The target is a transcriptional regulator from an unclassified Mesorhizobium, possibly just one domain of it.

Target sequence: MNFTSQIKPGVQNFMSDPDGKSGLELAVEAIGQAKKLAEMLDITPQAVSQWKQIPHDRVIAVERLTGIHRGRLRPDLYPPELPSVDLVRASA

Starting nanobody, numbered sequentially along the chain: QVQLQESGGGLVQPGGSLRLSCAASGSPVKDYLFGWYRQPPGKQREWVATILVIGILLYADSVKGRFAISRDNAKNTVYLQMNDLKPEDTAVYYCNARRRYESSWGQGTQVTVSS

A model of the two together, with the target as the first chain:
Amino acid sequence: MNFTSQIKPGVQNFMSDPDGKSGLELAVEAIGQAKKLAEMLDITPQAVSQWKQIPHDRVIAVERLTGIHRGRLRPDLYPPELPSVDLVRASA
Amino acid sequence: QVQLQESGGGLVQPGGSLRLSCAASGSPVKDYLFGWYRQPPGKQREWVATILVIGILLYADSVKGRFAISRDNAKNTVYLQMNDLKPEDTAVYYCNARRRYESSWGQGTQVTVSS
Repeated sequence: MNFTSQIKPGVQNFMSDPDGKSGLELAVEAIGQAKKLAEMLDITPQAVSQWKQIPHDRVIAVERLTGIHRGRLRPDLYPPELPSVDLVRASA
Repeated sequence: QVQLQESGGGLVQPGGSLRLSCAASGSPVKDYLFGWYRQPPGKQREWVATILVIGILLYADSVKGRFAISRDNAKNTVYLQMNDLKPEDTAVYYCNARRRYESSWGQGTQVTVSS
């Protein structure tokens, strides 16, 4: 079974996902295959296949492996930086 | 943002070798995860090989033992050495660089393996 067929593309993600791919989908693509990602994390491929998203306790490890920012991997947990308006007013 | 240009494709007989290059400009290759992908005629793009920022090399089963990905930081270039080429390796080959929120693709280089 092709891993791509298990992930339903086309769901629109407005946070940090300009091409409609989830953080999990990007991580699997970068590594090449879900089973390779599982090997690098020292977990079973079955565990990764059950993920709907990267678990909160795995996000930093996946960021280290792939170089994909944690805010792209899980934007719900690591929101993007605030607009510069508040930083300008802080007179920094 | 990094810009990528693939080269080194061509026509080769079965059993032959080619070396693809992915020349980068605008940022050092050492900061990026690089992947090689290929799109065979009439088929979806498929993963070939990845080099992690930390230097770990990963390969698709279909190319393992025949292809080797490498990075030359001094030349700011990533390579794919392809040995023992087979007709099934015929495809347009693309490199991809990823870092943080950035994902950049080259324009591709054609590899044709035919007798």

All structures and binding outcomes here come from computer predictions, not measurements.

## Variant 1: L52F+R100Y

With L52F+R100Y, predicted affinity fell far below that of the starting design. In CDR2, L52 had only grazed the target's I31, M40 and L65. In CDR3, R100 had rested against the target's H69 and hydrogen-bonded, backbone to backbone, with G67 and H69. The variant had no reliable placement, so neither aromatic ring could be singled out.

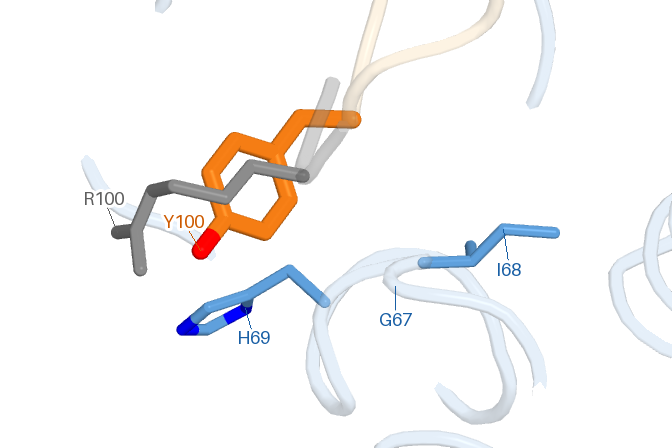
R100Y near the target's G67, I68 and H69, with the old side chain gray, the new one orange and target residues blue. Here and below, any dashes link polar atoms that lie close in one sampled model; the text follows the consensus of the predictions, so the two can differ.

## Variant 2: R98Y

R98Y alone caused a large fall in predicted affinity. This CDR3 arginine had lain against the target's E29 and A30, forming a salt bridge with E29. Tyrosine removed the positive charge and, in this setting, apparently did not compensate: no dependable binding mode emerged.

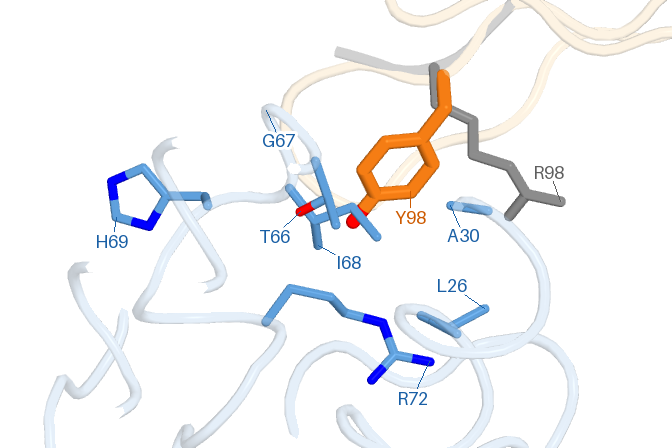
R98Y laid onto the earlier pose, near the target's L26, A30, T66, H69 and R72.

## Variant 3: L58H

Predicted affinity dropped steeply with L58H, and the complex became uncertain. L58, in CDR2, had made a hydrophobic contact with the target's I31. A polar imidazole ring is probably a poor substitute for leucine against such a greasy side chain.

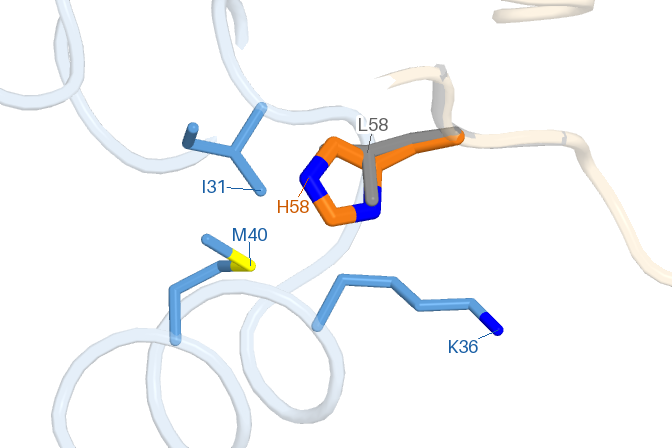
L58H laid onto the earlier pose, beside the target's I31, K36 and M40.

## Variant 4: L33M+L52E

L33M+L52E sharply lowered predicted affinity, leaving no trustworthy pose. L33, in CDR1, had nestled against the target's A30 and T66. Methionine is hydrophobic too but differently shaped, while glutamate brought a charge to a position facing the target's nonpolar I31, M40 and L65. Either could have been responsible.

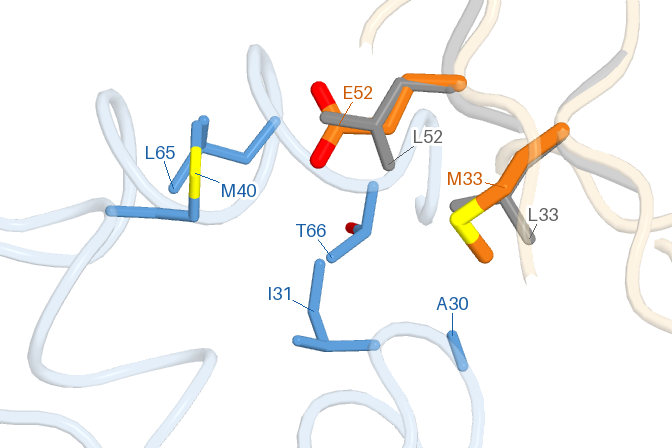
L33M+L52E laid onto the earlier pose, with the target's A30, I31, M40, L65 and T66.

## Variant 5: L33N+Y101Q

For L33N+Y101Q, predicted affinity fell heavily. Y101, in CDR3, had hydrogen-bonded to the target's H69 and lain across H69, G71 and R72. Glutamine lacks that broad ring, and asparagine made position 33 polar. Both plausibly weakened packing, though the new contacts could not be resolved.

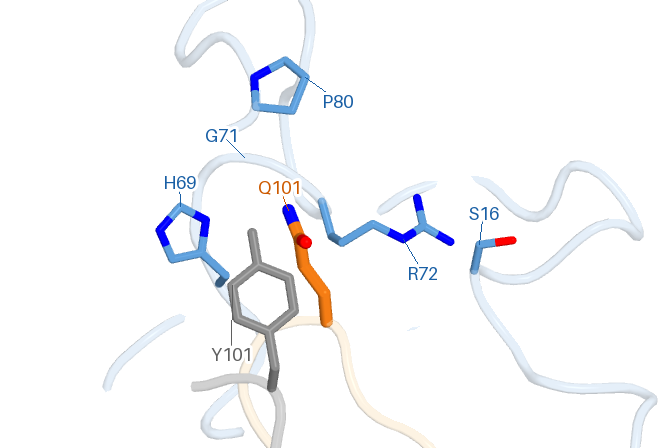
Y101Q near the target's H69, G71 and R72.

## Variant 6: L58Y

L58Y also brought a large fall in predicted affinity, with no settled orientation. Tyrosine offers plenty of nonpolar surface, yet fared as poorly as histidine. Together, these single mutations suggested that the target's I31 suits a branched aliphatic partner better than a flat ring bearing a polar group.

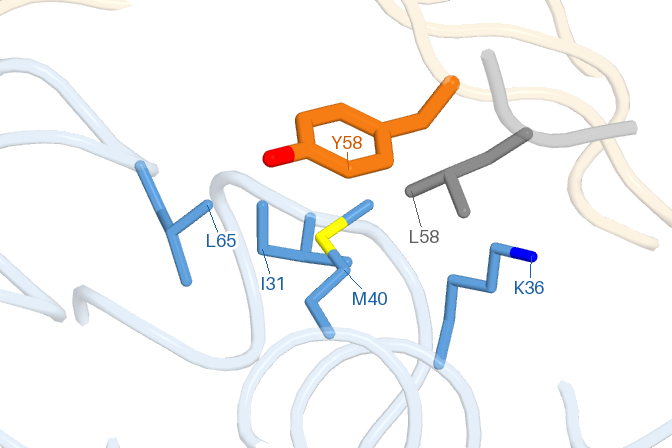
L58Y beside the target's I31, K36, M40 and L65.

## Variant 7: R100G

Predicted affinity rose with R100G, making this variant the current lead. Glycine gave up the side-chain contact with the target's H69 but kept the backbone hydrogen bonds to G67 and H69, and the nanobody shifted on the target. The useful part of this position therefore seemed to be its main chain. Removing arginine may have let the loop settle more comfortably.

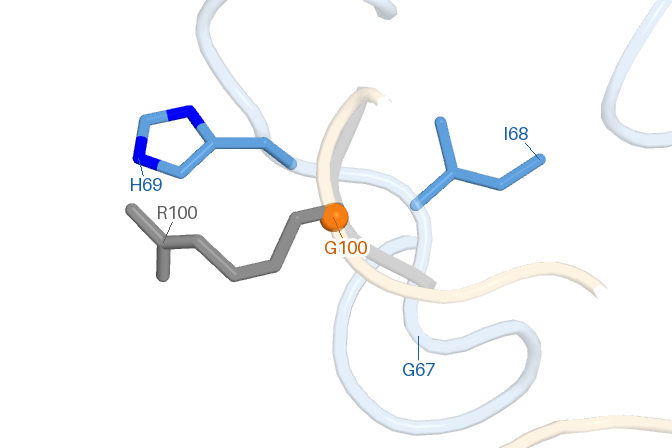
R100G near the target's G67, I68 and H69, with the old binder laid onto the new pose.

## Variant 8: L33I+L52P

Adding L33I+L52P to the current lead made predicted affinity plunge, and no credible complex formed. Isoleucine branches closer to the backbone than leucine, which could alter the fit against the target's A30 and T66. Proline restricts the backbone and could have distorted CDR2, however light L52's own contacts were.

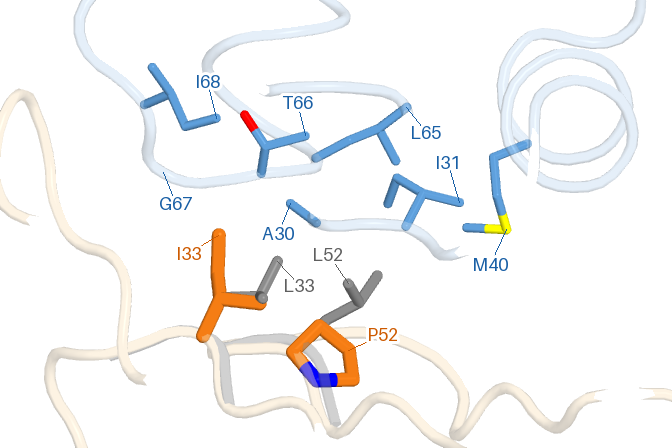
L33I+L52P laid onto the earlier pose, near the target's A30, I31, M40, L65 and T66.

## Variant 9: I56L+Y101W

Predicted affinity fell with I56L+Y101W. In CDR2, L56 met the target's M40 just as isoleucine had. W101 still covered the target's H69, G71 and R72, but the hydrogen bond to H69 disappeared and the pose moved. That lost bond was a plausible cause, although the effect of I56L was not separated from it.

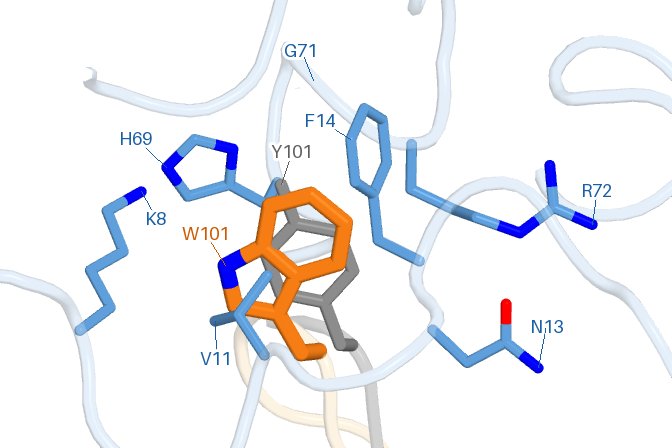
Y101W with the target's N13, F14, H69, G71 and R72.

## Variant 10: L52V+S103H

L52V+S103H sent predicted affinity far below the current lead's. Valine shortened a side chain that only brushed the target's I31, M40 and L65, and histidine replaced a CDR3 serine with no consistent target contact. These sparse contacts did not explain why the pose became unreliable.

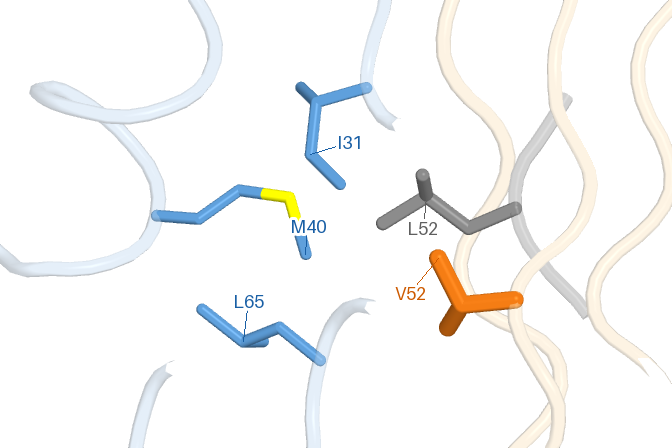
L52V near the target's I31, M40 and L65.

## Variant 11: L33Y+Y101F

A large fall in predicted affinity followed L33Y+Y101F, and the binding mode was left undefined. Phenylalanine retained the ring at position 101 but lacked the hydroxyl available for bonding to the target's H69. Meanwhile, tyrosine at position 33 may have been too bulky against the target's A30 and T66.

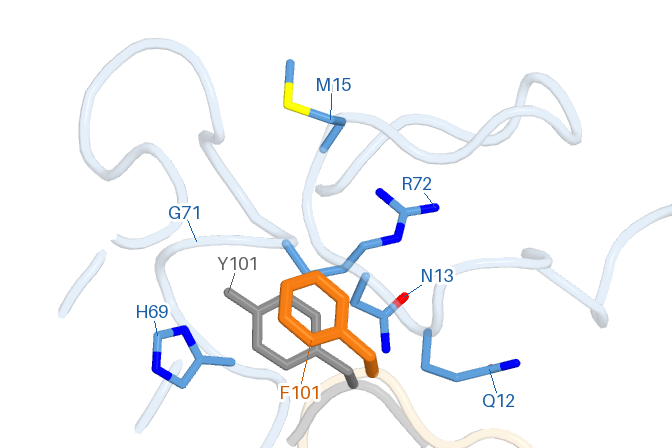
Y101F laid onto the earlier pose, near the target's H69, G71 and R72.

## Variant 12: L33Y+Y101H

With L33Y+Y101H, predicted affinity again dropped sharply, without a convincing pose. Histidine can hydrogen-bond, but has less reach than tyrosine toward the target's H69. Because this variant and the previous one shared L33Y, neither revealed how well position 101 alone would tolerate a different ring.

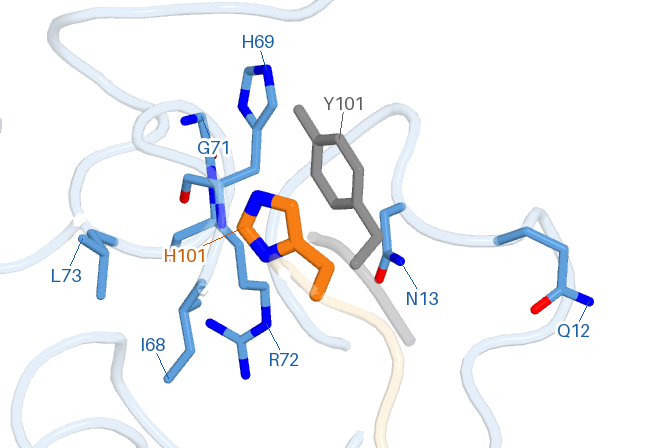
Y101H laid onto the earlier pose, near the target's I68, H69, G71 and R72.

## Variant 13: R98Y+S103T

R98Y+S103T raised predicted affinity, and both mutations joined R100G in the current lead. Y98 traded the salt bridge with the target's E29 for a hydrogen bond, kept contact with E29 and A30, and also reached the hydrophobic L26 and I68. T103 lightly touched the target's L26. As the pose shifted, the nanobody's T50 gained a hydrogen bond to the backbone of the target's I31.

R98Y alone had fared very poorly in the starting design. Its effect thus appeared to depend on G100, T103 or both, a reminder that a mutation is judged together with its neighbors.

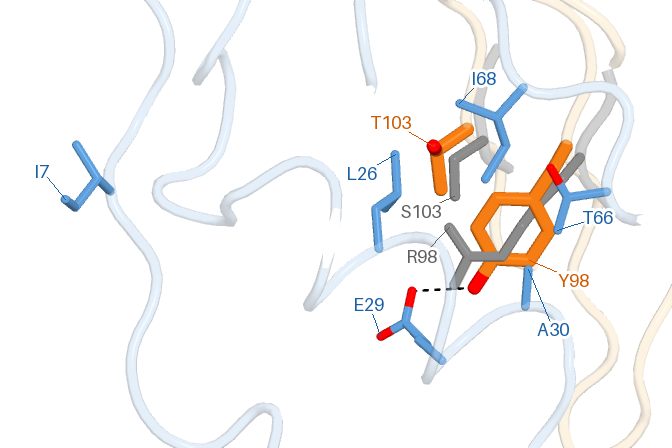
R98Y+S103T near the target's L26, E29, A30, T66 and I68.

## Variant 14: T50W+G100Y

Predicted affinity fell drastically with T50W+G100Y, and the nanobody lost its well-defined position. T50, in CDR2, had hydrogen-bonded to the target's backbone at A30 and I31. Tryptophan removed its hydroxyl and probably crowded that close approach. Tyrosine at position 100 had now appeared in both this variant and the first, but never alone.

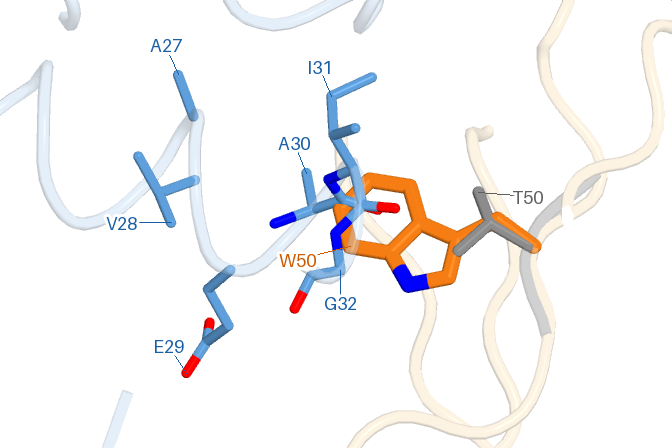
T50W laid onto the earlier pose, beside target residues A27 through G32.

## Variant 15: I54E+I56T

I54E+I56T produced a large rise in predicted affinity and was carried into the current lead. Position 54, in CDR2, had no consistent target contact before or after, and T56 only skimmed the target's M40, where isoleucine had sat firmly. Elsewhere, T103 gained a hydrogen bond to the target's R72, while T50 lost its bond to the target's I31 and Y98 its packing against L26.

The local contacts did not explain so large a gain. A more polar CDR2 may have helped indirectly, but neither mutation could be credited alone.

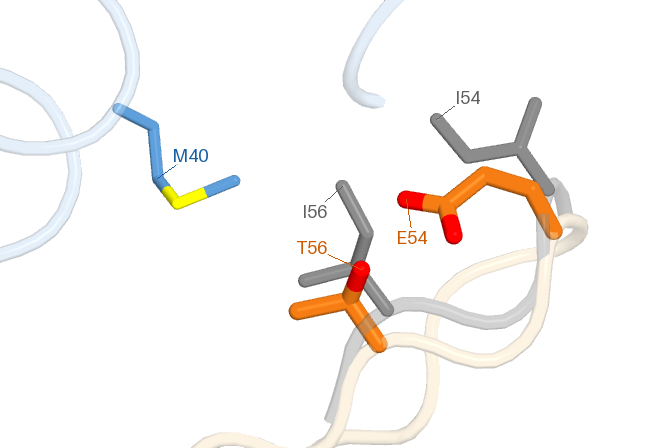
I54E+I56T near the target's M40.

## Variant 16: L33G+Y98G

L33G+Y98G led to a steep fall in predicted affinity, with no stable arrangement of the pair. The glycines stripped away L33's contact with the target's A30 and T66, along with Y98's hydrogen bond to E29 and its fit against E29, A30 and I68. Unlike position 100, these positions had engaged the target through their side chains, so trimming both probably hollowed out the interface.

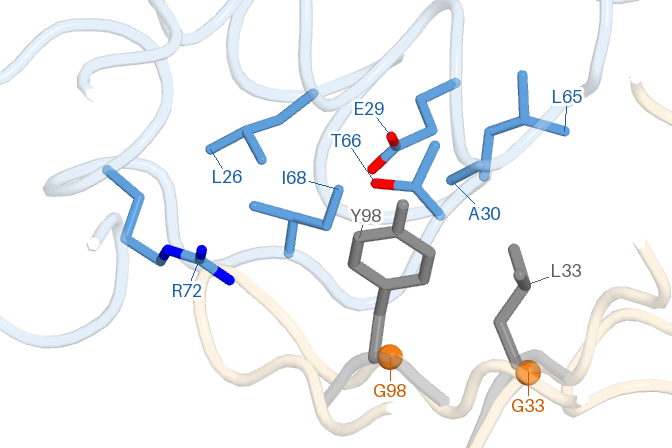
L33G+Y98G laid onto the earlier pose, near the target's E29, A30, T66 and I68.

## Variant 17: N96R+G100L

Predicted affinity held about level with N96R+G100L, so the current lead stayed. In CDR3, R96 turned a glancing contact with the target's E29 into close packing and a salt bridge. L100 kept the backbone bonds to the target's G67 and H69 and leaned against H69. Y98 and T103 also settled against the target's L26.

However, Y98 lost its packing against E29, T103 its bond to the target's R72, and the framework's D61 its salt bridge with the target's K35. Gains and losses seemed to cancel.

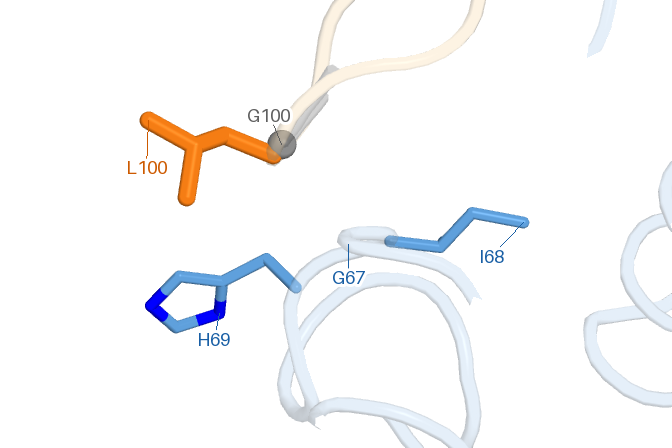
G100L beside the target's G67, I68 and H69.

## The resulting design

The best design overall was variant 15, carrying I54E+I56T+R98Y+R100G+S103T. Its interface was confidently modelled, and its predicted affinity was far above that of the starting nanobody.

Final sequence: QVQLQESGGGLVQPGGSLRLSCAASGSPVKDYLFGWYRQPPGKQREWVATILVEGTLLYADSVKGRFAISRDNAKNTVYLQMNDLKPEDTAVYYCNAYRGYETSWGQGTQVTVSS

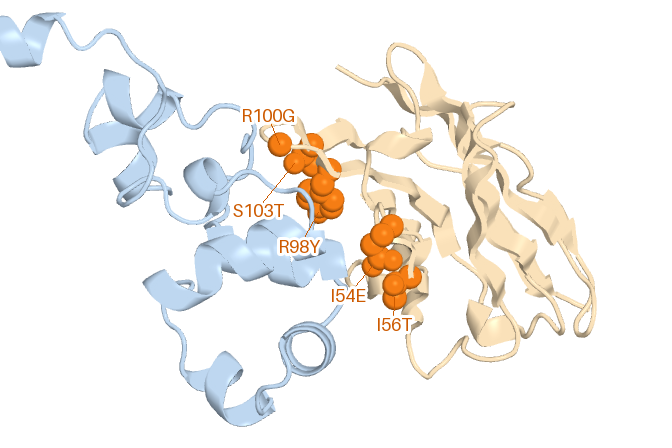
The whole final complex, with the target pale blue, the binder pale orange and side chains that differ from the start as orange spheres.

## What the target wants from a binder

Around the target's E29 to K36, the predictions favored leucines at binder positions 33 and 58, against A30 and I31 respectively, and a small hydrogen-bonding T50. The framework contributed too, though it was never varied: Y37 bonded to the target's E29 backbone, W47 covered I31, G32, Q33 and K36, and D61 paired with K35.

Around the target's G67 to R72, they favored backbone pairing from binder position 100, where glycine sufficed, and a hydrogen-bonding aromatic, Y101, against H69. Alongside G100 and T103, tyrosine suited position 98, linking the target's E29 to I68, while T103 bonded to R72. The polar pair E54 and T56 was preferred in CDR2.

The clearest things to avoid were histidine or tyrosine at position 58, and R98Y on its own. Replacing L33, L52 or Y101, or placing large rings at 50 or 100, also accompanied falls in predicted affinity, but always with a second mutation, so those cautions are less certain.